The target is a Cyanophyceae transposase of the IS200/IS605 family.

Target sequence: MGLIRYWNVIIIKAIIALNVMSYIKGNRSVYSLNIHLVLVTKYRRQVITTDILRRLGEIFNATCIKWRCTLKEFNGETDHVHLVISFPPDVQVSNLVGNLKTVSSRLIRKEFADWISRFYKKPVFWSGAYFVATCGGVTLEHLKNYVENQAAPHS

Starting binder sequence: MEKYYQLKFVFNYPAKGRKLPPFSELDKELGLEEAVAFERIKEPGRLTVRPVVKEERKEEIMRRFFKLAEMLFDEIQRQELEEAEQ

Computed backbone of the complex, before any changes:
């Protein structure tokens, strides 16, 4: 039986130790955490019109601002949207995503009620499923420097 | 200087009554044979994959993340539609 996969010990320790600690509460650093978020319409119905897409962009942008986040990119098709969001390290991604979905679903269903009623008989808009990806981290050089420069302050 | 990046794939879905494709299909779509290391965690309602890749592979693996996400969305939506009855 071979190993399932080697995890690089340096990188695992970096997950535990480094990226979260690089952000200072109260004073933003130049670092931001970026996520790619994909939301899909319930049952993949082709319900998103050009007007709905524009309005979704406005709603998502306003919501991100309330969460102290930045909507960096937004695009979509008739059955899904893709967001790129930067956020401070103290924002829990699942809570942000939940709010983005809830607020946008409520407003779109209210503002486009006649159109939405053609696709859904219940008060729904988004699939319960969603996808998040991040593409950021630390190089091995940065991890090595951090580990080597850590002091052992106690004991 | 060789640079390595940790990438993260997280797919969340309503767990009850849902099944994901087997790991052999997931690993093939992600191209994990090219990762230096990876962690894969399957929990009710959530699949997490965190590969460590060389810099030159970063964009390819990210693209594979989105392709896999499409496949998973399609499968979950198919199961949801079957449950919702007509």
């Amino acid at each position: 039986m071979g190993l399932i996969r080697y995890w690089n010990v340096i990188i695992i320790k970096a997950i535990i130790a480094l990226n979260v600690m690089s952000y200072i509460k109260g004073n933003r650093s130049v670092y931001s955490l970026n996520i790619h978020l994909v939301l899909v319409t319930k049952y993949r119905r082709q319900v998103i019109t050009t007007d709905i897409l524009r309005r979704l962009g406005e709603i998502f942008n306003a919501t991100c601002i309330k969460w102290r986040c930045t909507l960096k990119e937004f695009n979509g098709e008739t059955d899904h949207v893709h967001l790129v969001i930067s956020f401070p390290p103290d924002v829990q991604v699942s809570n942000l995503v939940g709010n983005l979905k809830t607020v946008s679903s409520r407003l779109i269903r209210k503002e486009f009620a006649d159109w939405i009623s053609r696709f859904y008989k219940k008060p729904v808009f988004w699939s319960g499923a969603y996808f998040v990806a991040t593409c950021g981290g630390v190089t091995l050089e940065h991890l090595k420097n951090y580990v080597e420069n850590q002091a052992a302050p106690h004991s | 200087m060789e640079k390595y990046y940790q990438l993260k794939f997280v797919f969340n879905y309503p767990a009850k009554g849902r099944k994901l494709p087997p790991f052999s299909e997931l690993d093939k779509e992600l191209g994990l044979e090219e990762a230096v290391a990876f962690e894969r965690i399957k929990e009710p309602g959530r699949l997490t994959v965190r590969p460590v890749v060389k810099e030159e592979r970063k964009e390819e693996i990210m693209r594979r993340f989105f392709k896999l996400a499409e496949m998973l969305f399609d499968e979950i939506q198919r199961q949801e539609l079957e449950e919702a009855e007509q």

All structures and binding outcomes described here are computed predictions, with no experimental measurements behind them.

Trial 1 mutates binder phenylalanine 73 to leucine and is predicted to be severely damaging. From the binder's second helix, Phe73 reaches target Val38, Val40, Ala129, Tyr130 and Phe131. Leucine loses Val38 and Phe131 and the pose shifts, suggesting that it is too small to span this largely hydrophobic patch. The starting binder remains the parent sequence, the best design so far, from which each new variant is made and against which it is judged.

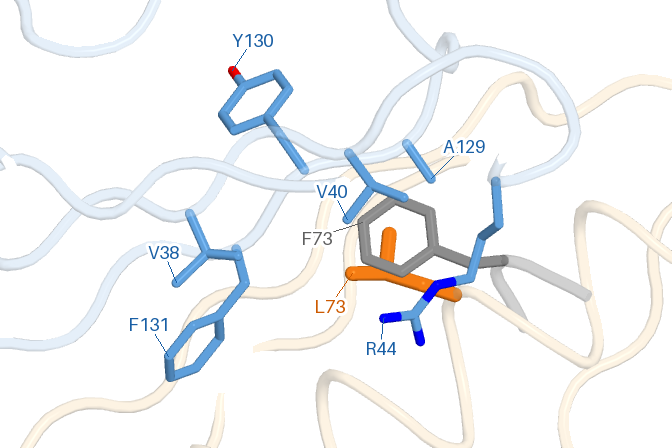
Binder phenylalanine 73 (old side chain, gray) to leucine (new, orange), with target residues including Val38, Val40 and Phe131 in blue. Dashes in these pictures mark polar contacts in a single prediction; the description keeps to bonds found in a majority of the models.

In trial 2, changing binder leucine 81 to lysine is expected to hurt. Both residues rest against target Tyr43 from the end of the second helix, although the binder shifts. A flexible, charged chain may cover the aromatic ring less well, and leucine is retained.

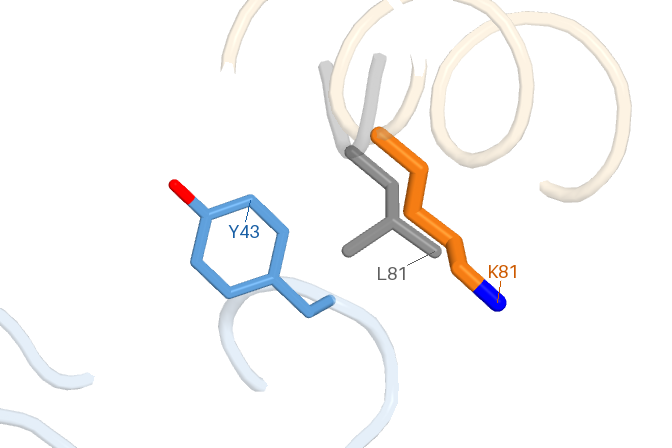
Leucine 81 to lysine beside target Tyr43, with the old binder superimposed on the new pose.

Trial 3, binder leucine 81 to phenylalanine, is also predicted to diminish binding and is discarded. Contact with target Tyr43 persists, so hydrophobicity alone seems insufficient here, and leucine's shape may matter.

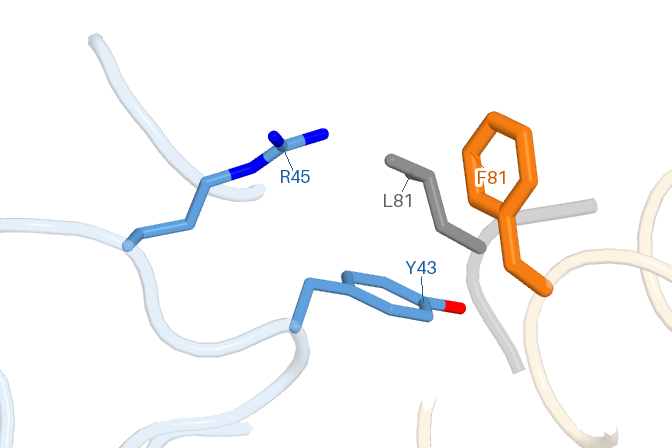
Leucine 81 to phenylalanine, with target Tyr43 and Arg45.

Trial 4 changes binder leucine 81 to glutamate, which is predicted to be harmful. Glutamate keeps target Tyr43 and adds a salt bridge to target Arg45. As the pose moves, binder Tyr4 trades target Leu140 for Leu143, and binder Ala37 and Val52 meet target Tyr146. These gains apparently fail to make up for leucine's fit, and Leu81 stays.

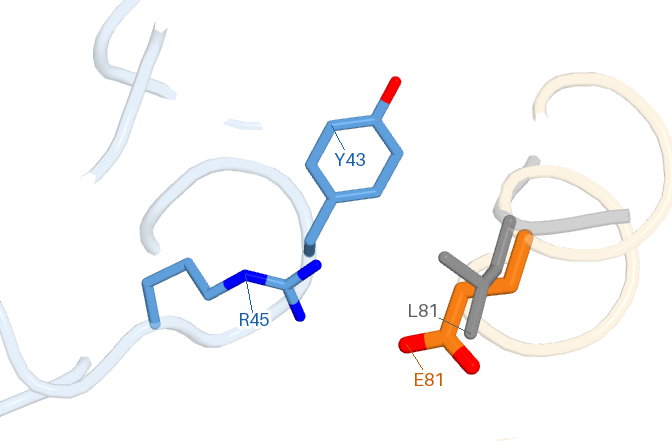
Leucine 81 to glutamate near target Tyr43 and Arg45, with the old binder overlaid on the new pose.

With leucine 7 changed to phenylalanine in trial 5, the binder is predicted to bind more tightly. This position in its first strand lies against target Cys135 before and after, while the pose adjusts and binder Lys58 leaves that cysteine. The broader ring may cover the sulfur-containing side chain better. Phe7 enters the parent sequence.

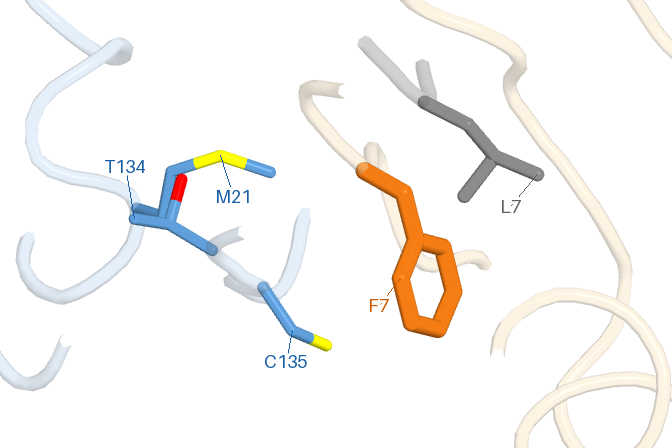
Leucine 7 to phenylalanine, with target Met21, Thr134 and Cys135.

Trial 6 combines binder alanine 69 to isoleucine, phenylalanine 73 to valine and alanine 84 to lysine, and is predicted to diminish binding sharply. Ile69 still touches target Phe131. Val73 gains target Arg44 but gives up Val38, Ala129 and Tyr130, while Lys84 leans on target Tyr43 with its positive charge near Arg45. Binder Phe9 and Phe66 also lose target Phe131. An underfilled patch would agree with trial 1, and repulsion could contribute, but the effects cannot be separated. None of the three is kept.

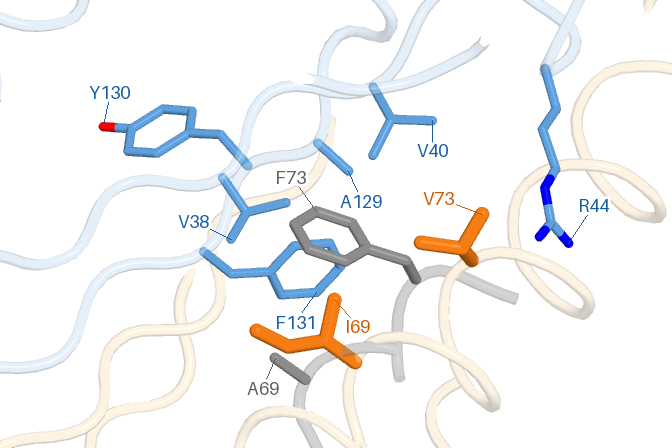
Phenylalanine 73 to valine and alanine 69 to isoleucine, with target residues including Val38, Val40, Arg44 and Phe131.

In trial 7, binder phenylalanine 11 to methionine is predicted to be damaging. The side chain exchanges target Ala129 for Phe131, and binder Phe9 and Val36 pick up target Ala133 and Leu143, respectively. A rigid ring may suit this strand surface better than a flexible chain, and Phe11 remains.

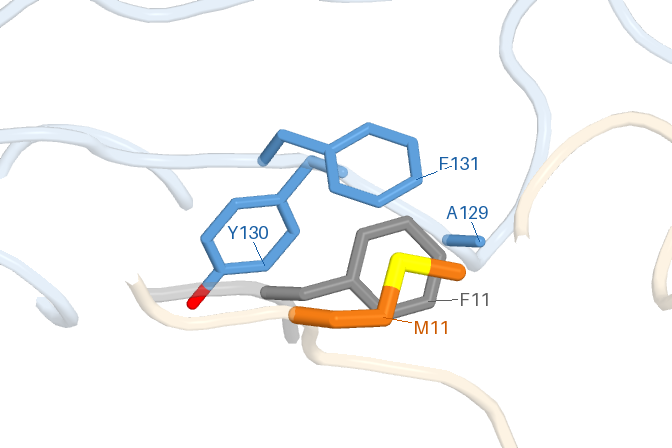
Phenylalanine 11 to methionine, with target Ala129, Tyr130 and Phe131.

Trial 8 mutates binder glutamate 70 to phenylalanine and is predicted to boost binding. A salt bridge to target Arg44 gives way to packing against Val38, Arg44 and His80. In the shifted pose, binder Gln6 also reaches target Ile15 and Asn19, and binder Pro14 meets target Ala129. The ring plausibly extends the helix's hydrophobic face between Phe66 and Phe73, outweighing the lost charge pair. Phe70 is carried forward.

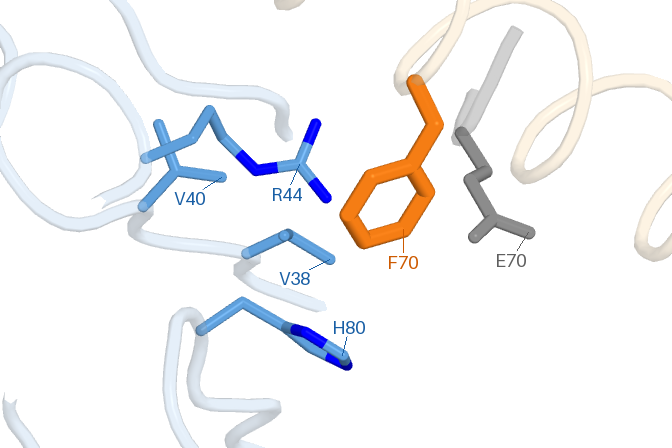
Glutamate 70 to phenylalanine, with target Val38, Val40, Arg44 and His80.

Binder phenylalanine 65 to glycine, in trial 9, is predicted to be advantageous. The ring contacts target Phe131 and Ala133, whereas glycine only grazes Phe131. Binder Phe9 now reaches target Ala133 and binder Tyr5 meets target Gly136, although binder Gln6 and Met62 lose contacts. Glycine usually destabilizes a helix, but removing bulk here may let neighboring residues settle against the target. Gly65 joins the parent sequence.

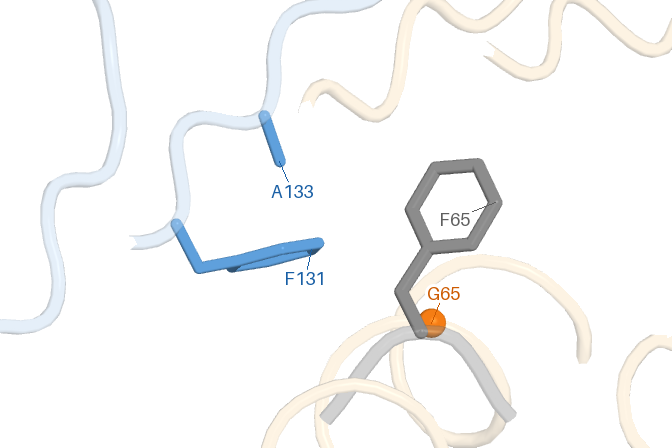
Phenylalanine 65 to glycine, with target Phe131 and Ala133.

Trial 10 takes binder glycine 65 to isoleucine and is expected to hurt. Fuller contact with target Phe131 returns, but the pose moves and binder Tyr5 loses target Gly136. As with phenylalanine, a bulky side chain seems to crowd this site, so glycine is kept.

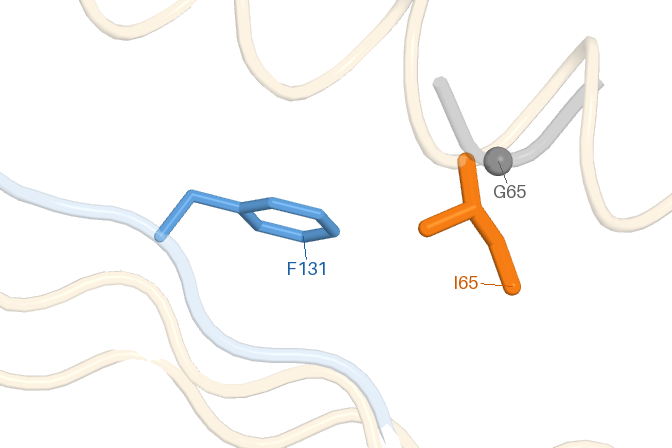
Glycine 65 to isoleucine beside target Phe131.

In trial 11, binder valine 10 to serine is predicted to be tolerated, with no clear gain. Either residue forms a backbone hydrogen bond with target Val132, which may explain the indifference to its side chain. Binder Phe11 loses target Ala129 and binder Glu80 loses its salt bridge to target Lys42, at no evident cost. The parent sequence is unchanged.

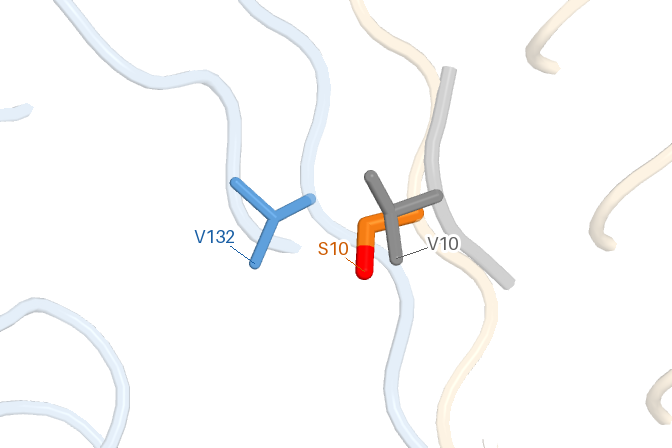
Valine 10 to serine beside target Val132.

Trial 12 changes binder tyrosine 5 to glutamate, leucine 26 to isoleucine and glutamine 77 to asparagine, a combination predicted to be helpful. Position 5 replaces packing against target Gly136 and Gly137 with a hydrogen bond to the Gly137 backbone. Position 26 has no consistent target contact either way. Asn77 stays against target Tyr43 and Arg44 but lacks glutamine's hydrogen bonds to their backbone. The pose shifts, bringing binder Phe11 to target Phe131 and binder Met62 to target Cys135. No single mutation can be credited, and all three are carried forward.

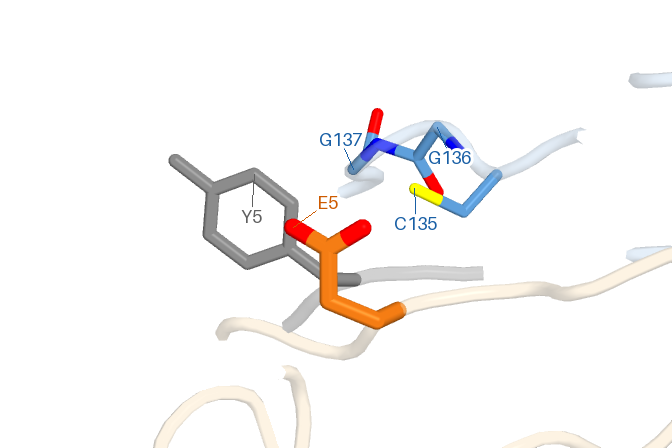
Tyrosine 5 to glutamate, with target Cys135, Gly136 and Gly137.

Trial 13, binder glutamine 6 to leucine, is predicted to be harmless. The backbone hydrogen bond to target Gly136 survives, and added contact with target Val138 brings no clear benefit. Gln6 is retained.

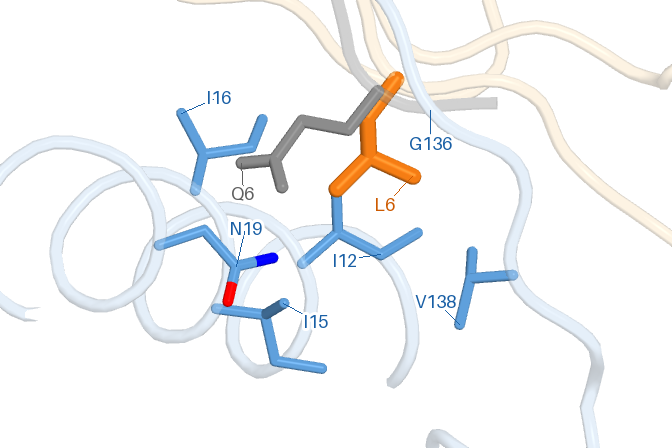
Glutamine 6 to leucine, with target residues including Ile15, Asn19, Gly136 and Val138.

The trial 14 binder, carrying glutamine 6 to proline, lysine 8 to glutamate and glutamine 79 to glutamate, is predicted to bind more weakly. Positions 6 and 8 keep backbone hydrogen bonds to target Gly136 and Thr134, respectively, and position 79 still lacks a lasting contact. Binder Asn77 gains a hydrogen bond to the target Arg44 backbone, but binder Phe11 and Tyr13 lose target Ala129, and binder Met62 loses target Cys135. Proline may strain the strand, though its effect is not isolated. The set is discarded.

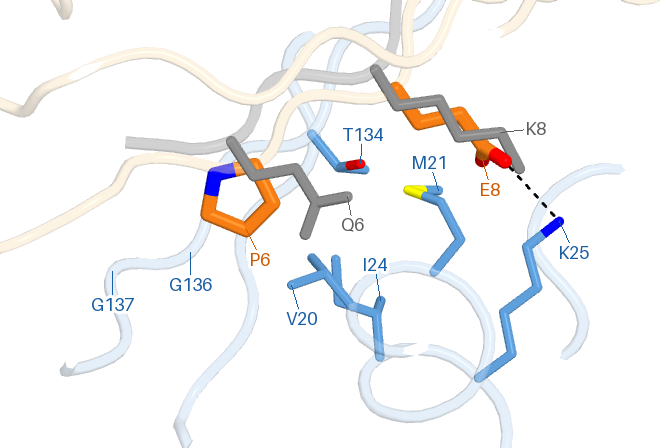
Glutamine 6 to proline and lysine 8 to glutamate, with target residues including Thr134, Gly136 and Gly137.

In trial 15, binder phenylalanine 9 to valine is predicted to diminish binding. Both residues touch target Phe131 and Ala133, while binder Met62 moves from target Cys135 to His36. Valine probably fills the same space less completely, and Phe9 stays.

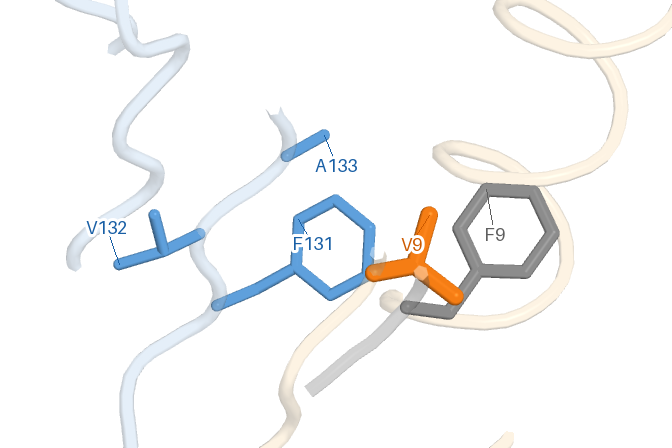
Phenylalanine 9 to valine, with target Phe131, Val132 and Ala133.

Trial 16 combines binder glutamate 5 to arginine, lysine 8 to isoleucine and asparagine 12 to histidine, and is predicted to be neutral. Arg5 lies against target Cys135 and Gly137 in place of glutamate's hydrogen bond. Ile8 keeps its backbone pairing and adds packing with target Tyr23 and Thr134, while His12 engages target Tyr130 as asparagine does. Elsewhere, binder Arg50 gains target Ile16 and binder Met62 loses target Cys135. The effects may be small or may cancel, and none of these mutations is adopted.

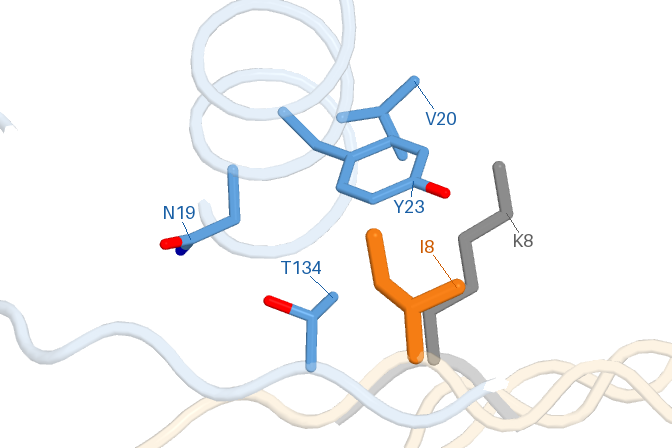
Lysine 8 to isoleucine, with target Asn19, Val20, Tyr23 and Thr134.

Binder lysine 8 to glutamate, made alone in trial 17, is predicted to be tolerated. The backbone hydrogen bond with target Thr134 withstands both the charge reversal and a shift in pose, so this mutation by itself is unlikely to explain trial 14. With no clear gain, the parent sequence keeps Lys8.

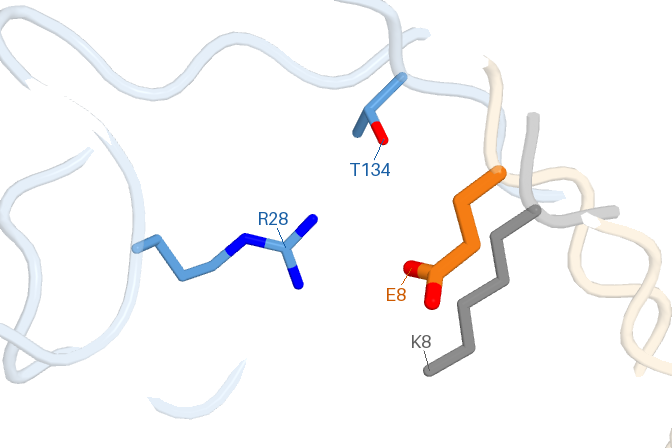
Lysine 8 to glutamate, with target Arg28 and Thr134.

Trial 18 mutates binder phenylalanine 38 to isoleucine and is expected to leave binding about the same. Neither side chain, in the binder's second strand, makes persistent contact with the target. Binder Glu80 loses its packing against target Tyr43 without apparent penalty. The mutation is not kept.

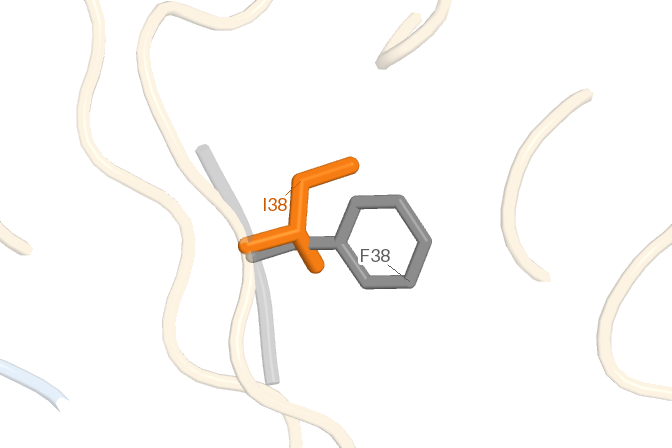
Phenylalanine 38 to isoleucine, with no target residue near enough to be drawn.

The best design overall comes from trial 12 and is predicted to bind far more tightly than the starting binder, with a confidently modelled interface. It carries tyrosine 5 to glutamate, leucine 7 to phenylalanine, leucine 26 to isoleucine, phenylalanine 65 to glycine, glutamate 70 to phenylalanine and glutamine 77 to asparagine.

Final binder sequence: MEKYEQFKFVFNYPAKGRKLPPFSEIDKELGLEEAVAFERIKEPGRLTVRPVVKEERKEEIMRRGFKLAFMLFDEINRQELEEAEQ

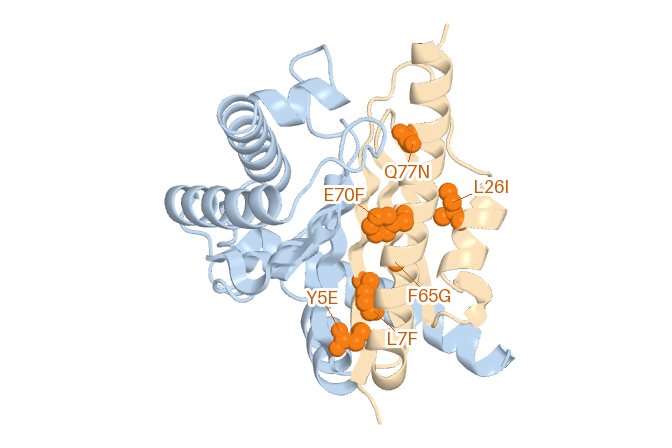
The final complex, with the target in pale blue, the binder in pale orange and side chains that differ from the start as orange spheres.

The predictions favor a binder whose first strand pairs with target Tyr130 through Val138, using the backbone of binder positions 4, 6, 8, 10 and 12. Positions 6, 8 and 10 each accept a quite different side chain, although proline at 6 is suspect. The intervening positions are more selective, with phenylalanine preferred at 7 against target Cys135, at 9 against target Phe131 and Ala133, and at 11 against target Ala129 and Phe131.

On the binder's second helix, the predictions favor an aromatic face, with Phe70 and Phe73 joining Phe66 over the target patch around Val38, Val40, His80 and Phe131. Glycine is preferred to bulky residues at binder position 65, and leucine is the best residue tried at 81, beside target Tyr43. Binder Asp74 and Glu80 form modelled salt bridges to target Arg44 and Lys42, respectively, though neither is tested by mutation. The changes to avoid are shrinking binder Phe9 or Phe73, replacing the Phe11 ring with a flexible chain, crowding position 65, and trading hydrophobic packing at 70 or 81 for a salt bridge.